# Editing a nanobody against an archaeal HPt domain-containing protein

The target was an HPt domain-containing protein from Archaea: MDGFDAEEWAEMQEMYINHTTKELAKIQEDIDNIIIDSLRTFGHNIKGSGGMYGFEEVTNLGTKIEASAKANDRNKIKLLLEELSDFLKTKI

The starting nanobody, numbered sequentially along its chain, was: EVQLVESGGGLVQAGGSLRLSCAASGFTVSDGIMYWYRQAPGKEREWVAAILGFGDTLYADSVKGRFTISRDNSKNTVYLQMNSLKPEDTAVYYCNVKIRGPSGGFESYWGQGTQVTVSS

All structures and binding effects described here were computed rather than measured.

## Round 1: F54→Y

Against the template, at this point the starting nanobody, the F54→Y variant lost on predicted affinity. In the binder's CDR2, F54 had rested against target residues M15, Y16, H19 and Y53. Tyrosine adds only a hydroxyl, but burying that group is costly unless it finds a hydrogen-bond partner. This may have been the problem, though the variant could not be placed reliably on the target. F54 stayed.

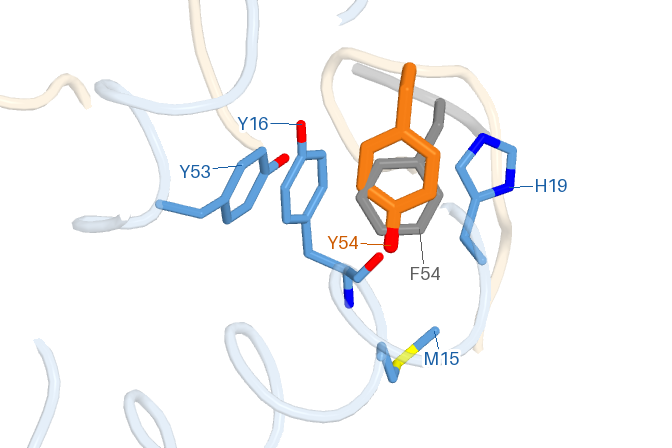
F54→Y, with the old side chain in gray, the new one in orange and target residues M15, Y16, H19 and Y53 in blue. The close-ups each come from a single predicted structure, whose polar contacts are dashed; the text follows the consensus of the predictions, so the two can differ.

## Round 2: R100→A

The computed reading of R100→A was a gain in affinity. R100, in CDR3, had lain against target G51, hydrogen-bonded to its backbone and formed a salt bridge with target E56. Alanine gave all this up and only grazed target M52, while binder Y37 gained contact with target D2.

These contacts did not readily explain the gain. Possibly the arginine's polar bonds had not repaid the cost of immobilizing a long, charged side chain and stripping away its water. The variant became the template.

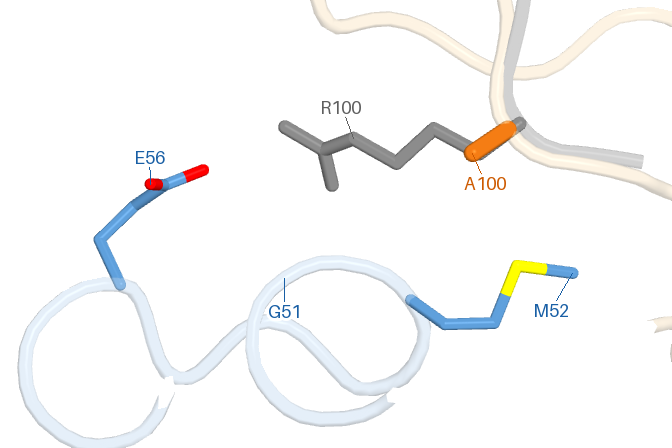
R100→A beside target residues G51, M52 and E56.

## Round 3: L52→K

L52→K was predicted to make the nanobody bind far worse. L52, in CDR2, had nestled among target M12, M15 and Y53, and the variant yielded no dependable model of the complex. Two methionines and an aromatic ring make a largely nonpolar setting, which probably suited a compact hydrocarbon much better than a charged amine. The edit was dropped.

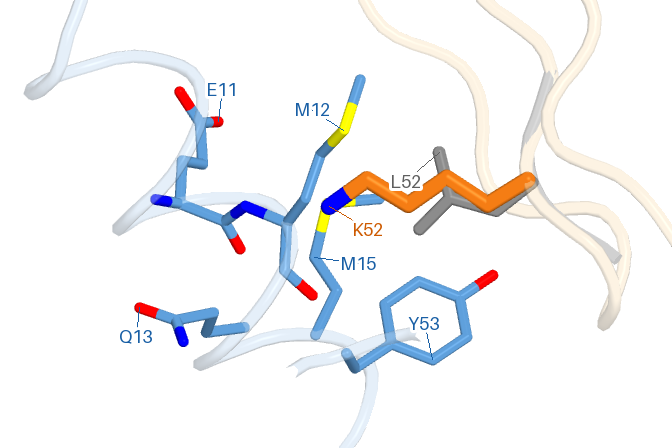
The L52→K variant laid onto the earlier design's pose, with target residues E11, M12, Q13, M15 and Y53.

## Round 4: F54→L

Compared with the template, F54→L lost heavily on predicted affinity. Leucine kept this CDR2 position hydrophobic but removed the flat ring that had met target M15, Y16, H19 and Y53. Its own contacts could not be assigned with confidence. Together with the tyrosine result, this suggested that the site favored an aromatic ring with no polar tip, and F54 was retained.

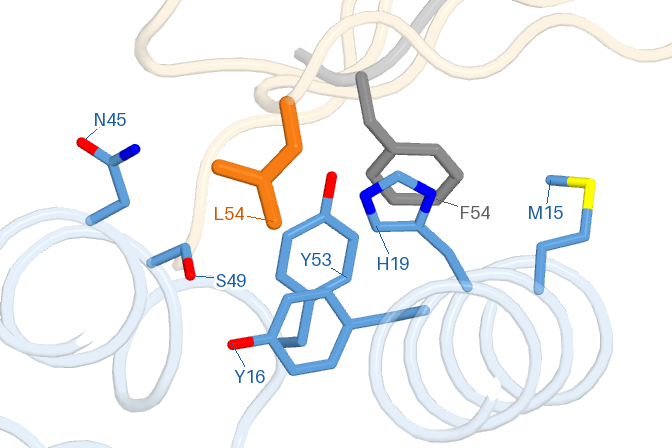
F54→L among target residues M15, Y16, H19, N45, S49 and Y53.

## Round 5: L52→F

For L52→F, the prediction was a large loss in affinity. No trustworthy placement emerged to compare with leucine's fit against target M12, M15 and Y53. Phenylalanine is nonpolar too, but wider and more rigid. Since both a charged and an aromatic replacement fared badly, this CDR2 position probably depended on shape as well as hydrophobicity. The template kept L52.

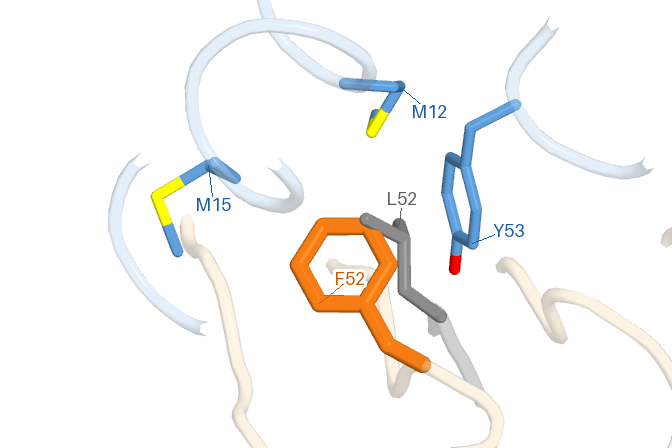
L52→F next to target residues M12, M15 and Y53.

## Round 6: D56→M

With D56→M, the nanobody was expected to bind the target far worse. D56, in CDR2, had leaned on target M15. On chemistry alone, methionine would seem a natural neighbor for another methionine, yet the variant's position on the target was left uncertain. The known contact did not account for so large a loss, and the edit was set aside.

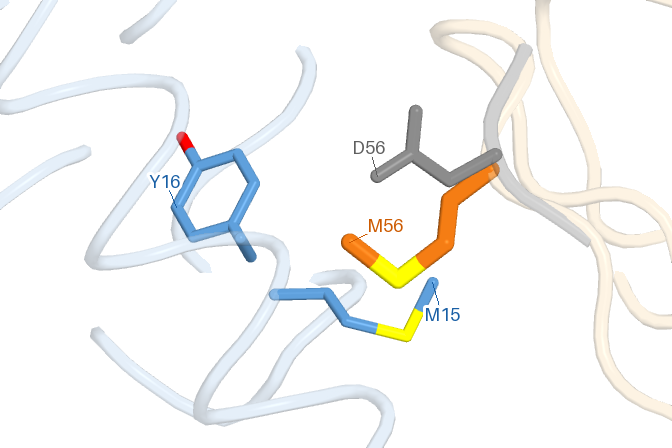
The D56→M variant laid onto the earlier design's pose, with target residues M15 and Y16.

## Round 7: G32→A

Against the template, G32→A won on predicted affinity. This CDR1 residue only brushed target M52, both before and after the edit, so direct contact did not explain the result. Alanine allows fewer backbone conformations than glycine and may have steadied the loop. The edit was carried forward, making the template G32→A/R100→A.

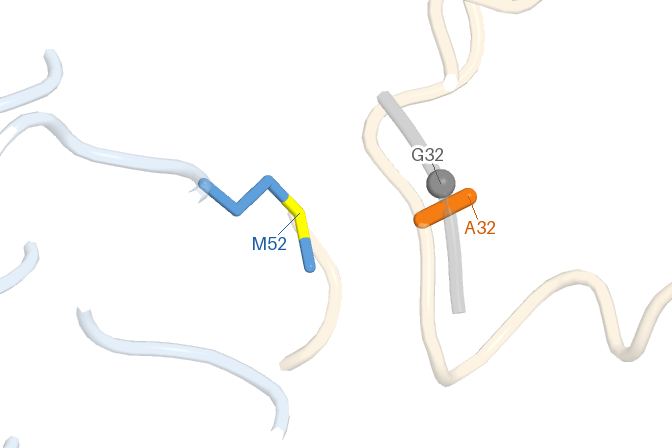
G32→A near target residue M52.

## Round 8: I33→D

The modelled effect of I33→D was a loss in affinity. I33, in CDR1, had fitted against target M12, M52 and Y53. Aspartate exchanged that nonpolar contact for a hydrogen bond to Y53. CDR2 was affected too: binder L52 lost its contact with target Y53, and binder G53 lost its backbone hydrogen bond to the same residue.

The new bond apparently could not pay for the lost contacts and for a charge in a hydrophobic patch. I33 remained.

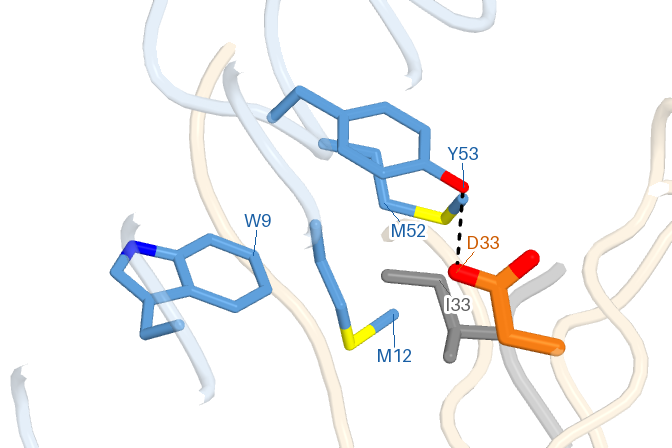
I33→D with target residues W9, M12, M52 and Y53.

## Round 9: D56→G

D56→G was predicted to leave binding about the same. Removing the CDR2 side chain reduced its contact with target M15 to a faint touch, so the aspartate probably contributed little on balance. That also made the earlier loss with methionine more likely a cost of adding methionine than of removing aspartate. With nothing gained, the template kept D56.

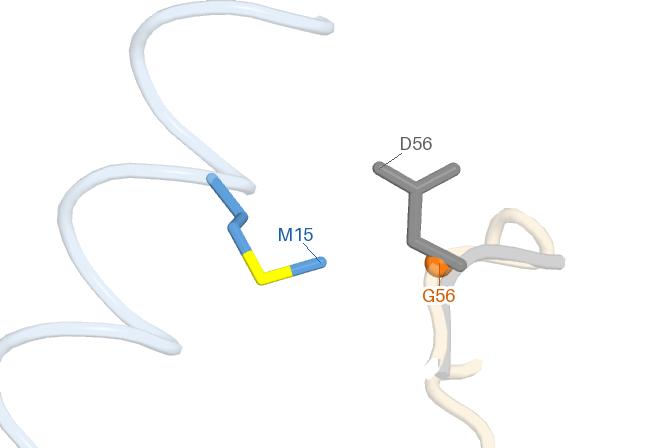
D56→G beside target residue M15.

## Round 10: L58→V

The L58→V variant fell behind the template in predicted affinity. L58, in CDR2, had reached target E11, M12 and M15, whereas the shorter valine reached only M15. Binder Y35 picked up contact with target M12, but this apparently did not compensate. Valine seemed to thin this part of the interface without offering enough elsewhere, and it was not adopted.

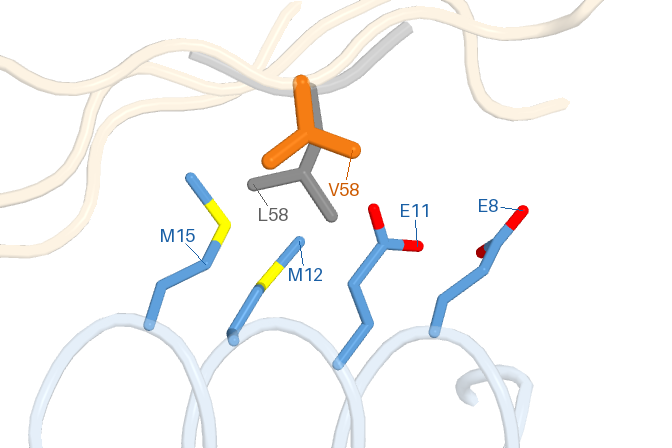
L58→V alongside target residues E8, E11, M12 and M15.

## Round 11: L58→K

The computed reading of L58→K was a large gain in affinity. Lysine surrendered leucine's contacts with target E11 and M12 and merely skimmed M15, and the nanobody shifted on the target. In CDR1, F27 now met target M52, and D31 met target G48 and S49. In exchange, framework W47 left target F4 and E8, and binder L52 left target Y53.

Because lysine itself touched so little, the benefit probably came from the new arrangement. Its charge, which prefers water, may have disfavored the old one. The template became G32→A/L58→K/R100→A.

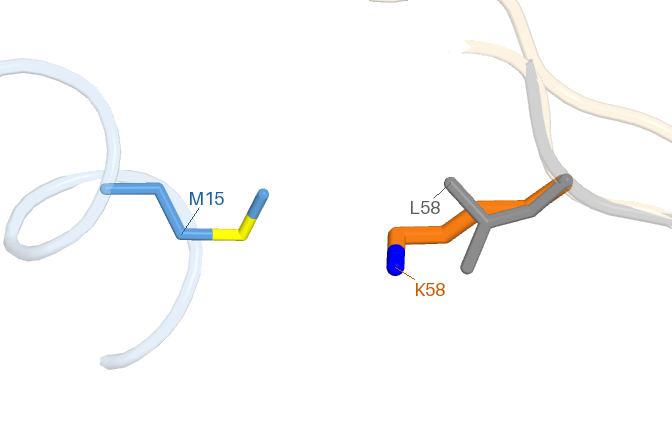
L58→K near target residue M15, with the old binder laid onto the new pose.

## Round 12: F106→L

F106→L was predicted to make the nanobody bind far worse. In the shifted template, F106 of CDR3 lay against target F4, D5 and W9. Leucine kept F4 and W9 but lost D5, and the backbone of neighboring binder G105 no longer hydrogen-bonded to W9. Binder K58 gained contact with target M12, to little apparent benefit. The ring may have both covered this aromatic patch and positioned the adjacent backbone. F106 stayed.

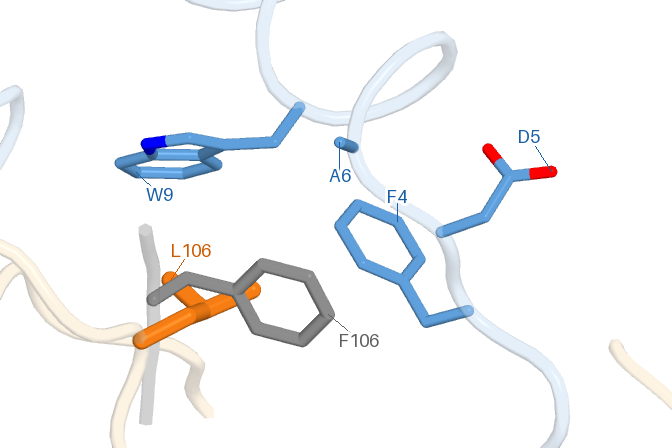
F106→L against target residues F4, D5, A6 and W9.

## Round 13: G53→M

Against the template, G53→M lost on predicted affinity. G53, in CDR2, had only a glancing contact with target Y53. Methionine made a fuller one, and the backbone of binder D31 gained a hydrogen bond to that tyrosine. However, binder F54 lost its contact with target M15. The added bulk may have disturbed a more valuable neighbor, or the loop may have needed glycine's flexibility. The edit was discarded.

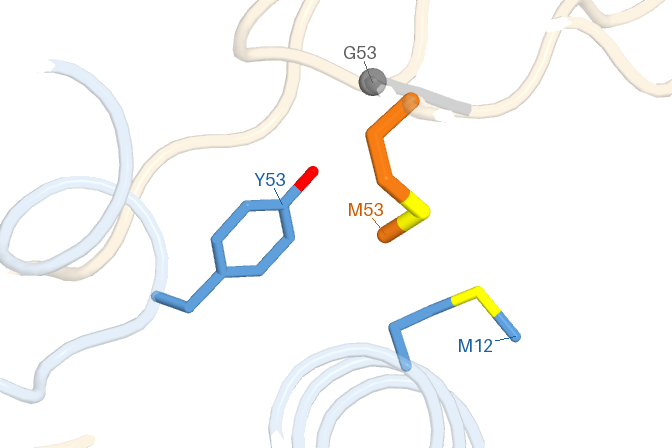
G53→M with target residues M12 and Y53.

## Round 14: I99→L

For I99→L, the prediction was a large loss in affinity. Both isomers touched target M52 from this CDR3 position, but with leucine, binder F27 lost its own contact with M52. Isoleucine branches closer to the backbone, and that shape may have helped seat CDR3 and CDR1 together around the methionine. The size of the loss was only partly explained, and I99 was retained.

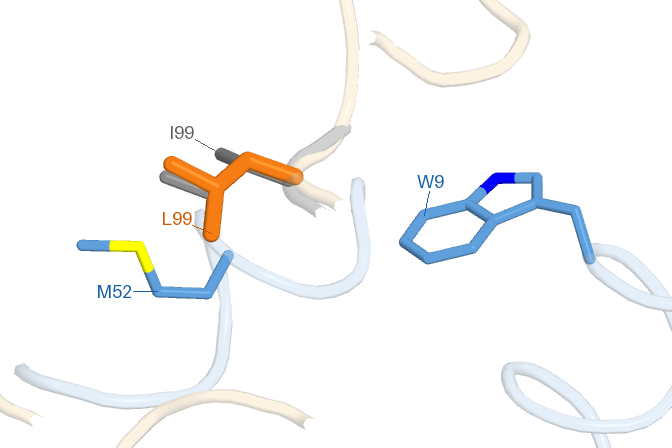
I99→L near target residues W9 and M52.

## Round 15: F106→V

With F106→V, the nanobody was expected to bind the target worse. Like leucine at this CDR3 position, valine held on to target F4 and W9 but lost D5, along with the hydrogen bond from binder G105 to W9. This again suggested that an aliphatic side chain could not stand in for the ring, although the contacts did not show why valine cost less than leucine. The template was unchanged.

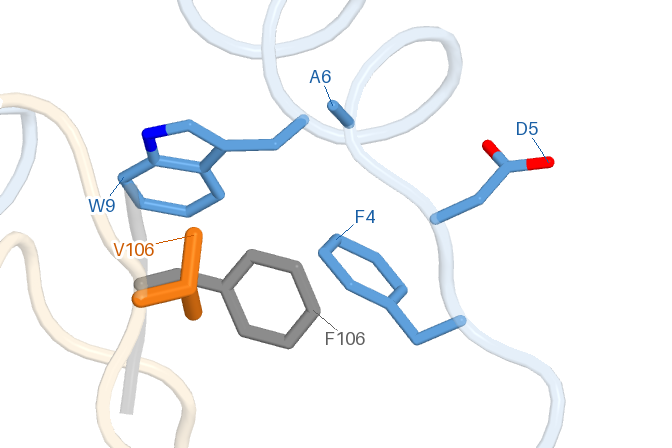
F106→V beside target residues F4, D5, A6 and W9.

## Round 16: F106→W

The F106→W variant roughly tied with the template on predicted affinity. Tryptophan preserved the contacts with target F4, D5 and W9 and extended to A6, while binder K58 gained contact with target M12. The G105 hydrogen bond survived. A larger aromatic ring thus appeared able to do phenylalanine's job, but the extra surface brought no clear advantage, so F106 remained.

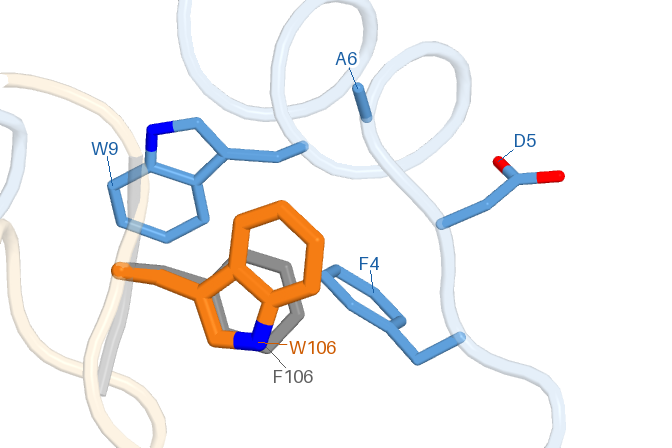
F106→W among target residues F4, D5, A6 and W9.

## Round 17: F106→D

The modelled effect of F106→D was a large loss in affinity. Aspartate retained contact with target W9, lost F4 and D5, and brought its negative charge close to that of target D2. The G105 hydrogen bond disappeared, and framework Y37 traded its contact with target D2 for G3. Charge repulsion probably compounded the removal of the ring, and the edit was not kept.

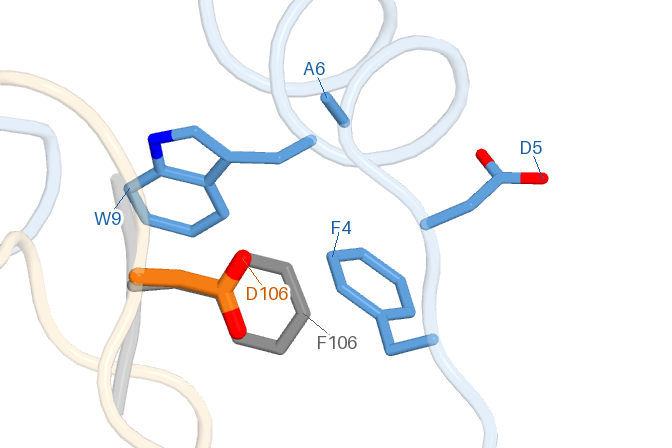
F106→D with target residues F4, D5, A6 and W9.

## The resulting design

The best design overall carried G32→A/L58→K/R100→A: EVQLVESGGGLVQAGGSLRLSCAASGFTVSDAIMYWYRQAPGKEREWVAAILGFGDTKYADSVKGRFTISRDNSKNTVYLQMNSLKPEDTAVYYCNVKIAGPSGGFESYWGQGTQVTVSS

It was predicted to bind far better than the starting nanobody, and its interface was modelled with moderate confidence.

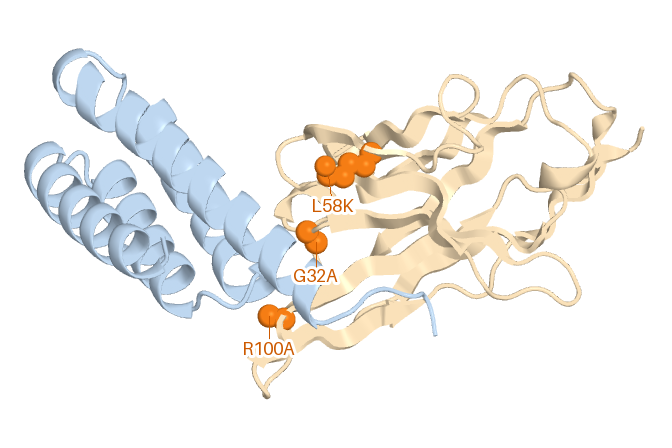
The whole final complex, with the target in pale blue, the binder in pale orange and the side chains that differ from the start as orange spheres.

## What the predictions favored against this target

The predictions favored closely fitted nonpolar side chains on the target's methionines and aromatic rings. In the final model, binder I33 met target M12 and Y53, L52 met M15, F54 met M15 and H19, and I99 met M52. Every replacement tried at these binder positions weakened predicted binding, even the conservative ones. Binder position 106 called for an aromatic ring, F or W, against target F4, D5 and W9, with the neighboring G105 backbone bonded to W9.

Around this core, binder F27 touched target M52, D31 touched G48 and S49, and Y35 touched F4. Target D2 received a hydrogen bond from binder Y37, a salt bridge from K98 and contact from W110. These binder positions were not edited, so their preferences remained untested.

The predicted gains came from side chains that made little direct contact when introduced. Alanine was favored at 32 and at 100, where in the final pose it touched target Y53 and formed a backbone-to-backbone hydrogen bond with M52. Lysine was favored at 58, accompanied by a shift that engaged more of CDR1. Position 56 accepted aspartate or glycine.

The predictions argued against lysine at binder position 52, aspartate at 33 or 106, methionine at 53 or 56, and aliphatic substitutes for the rings at 54 and 106. The preferences at 33, 52, 54 and 56 were tested only before the pose shifted, so they applied less certainly to the final arrangement.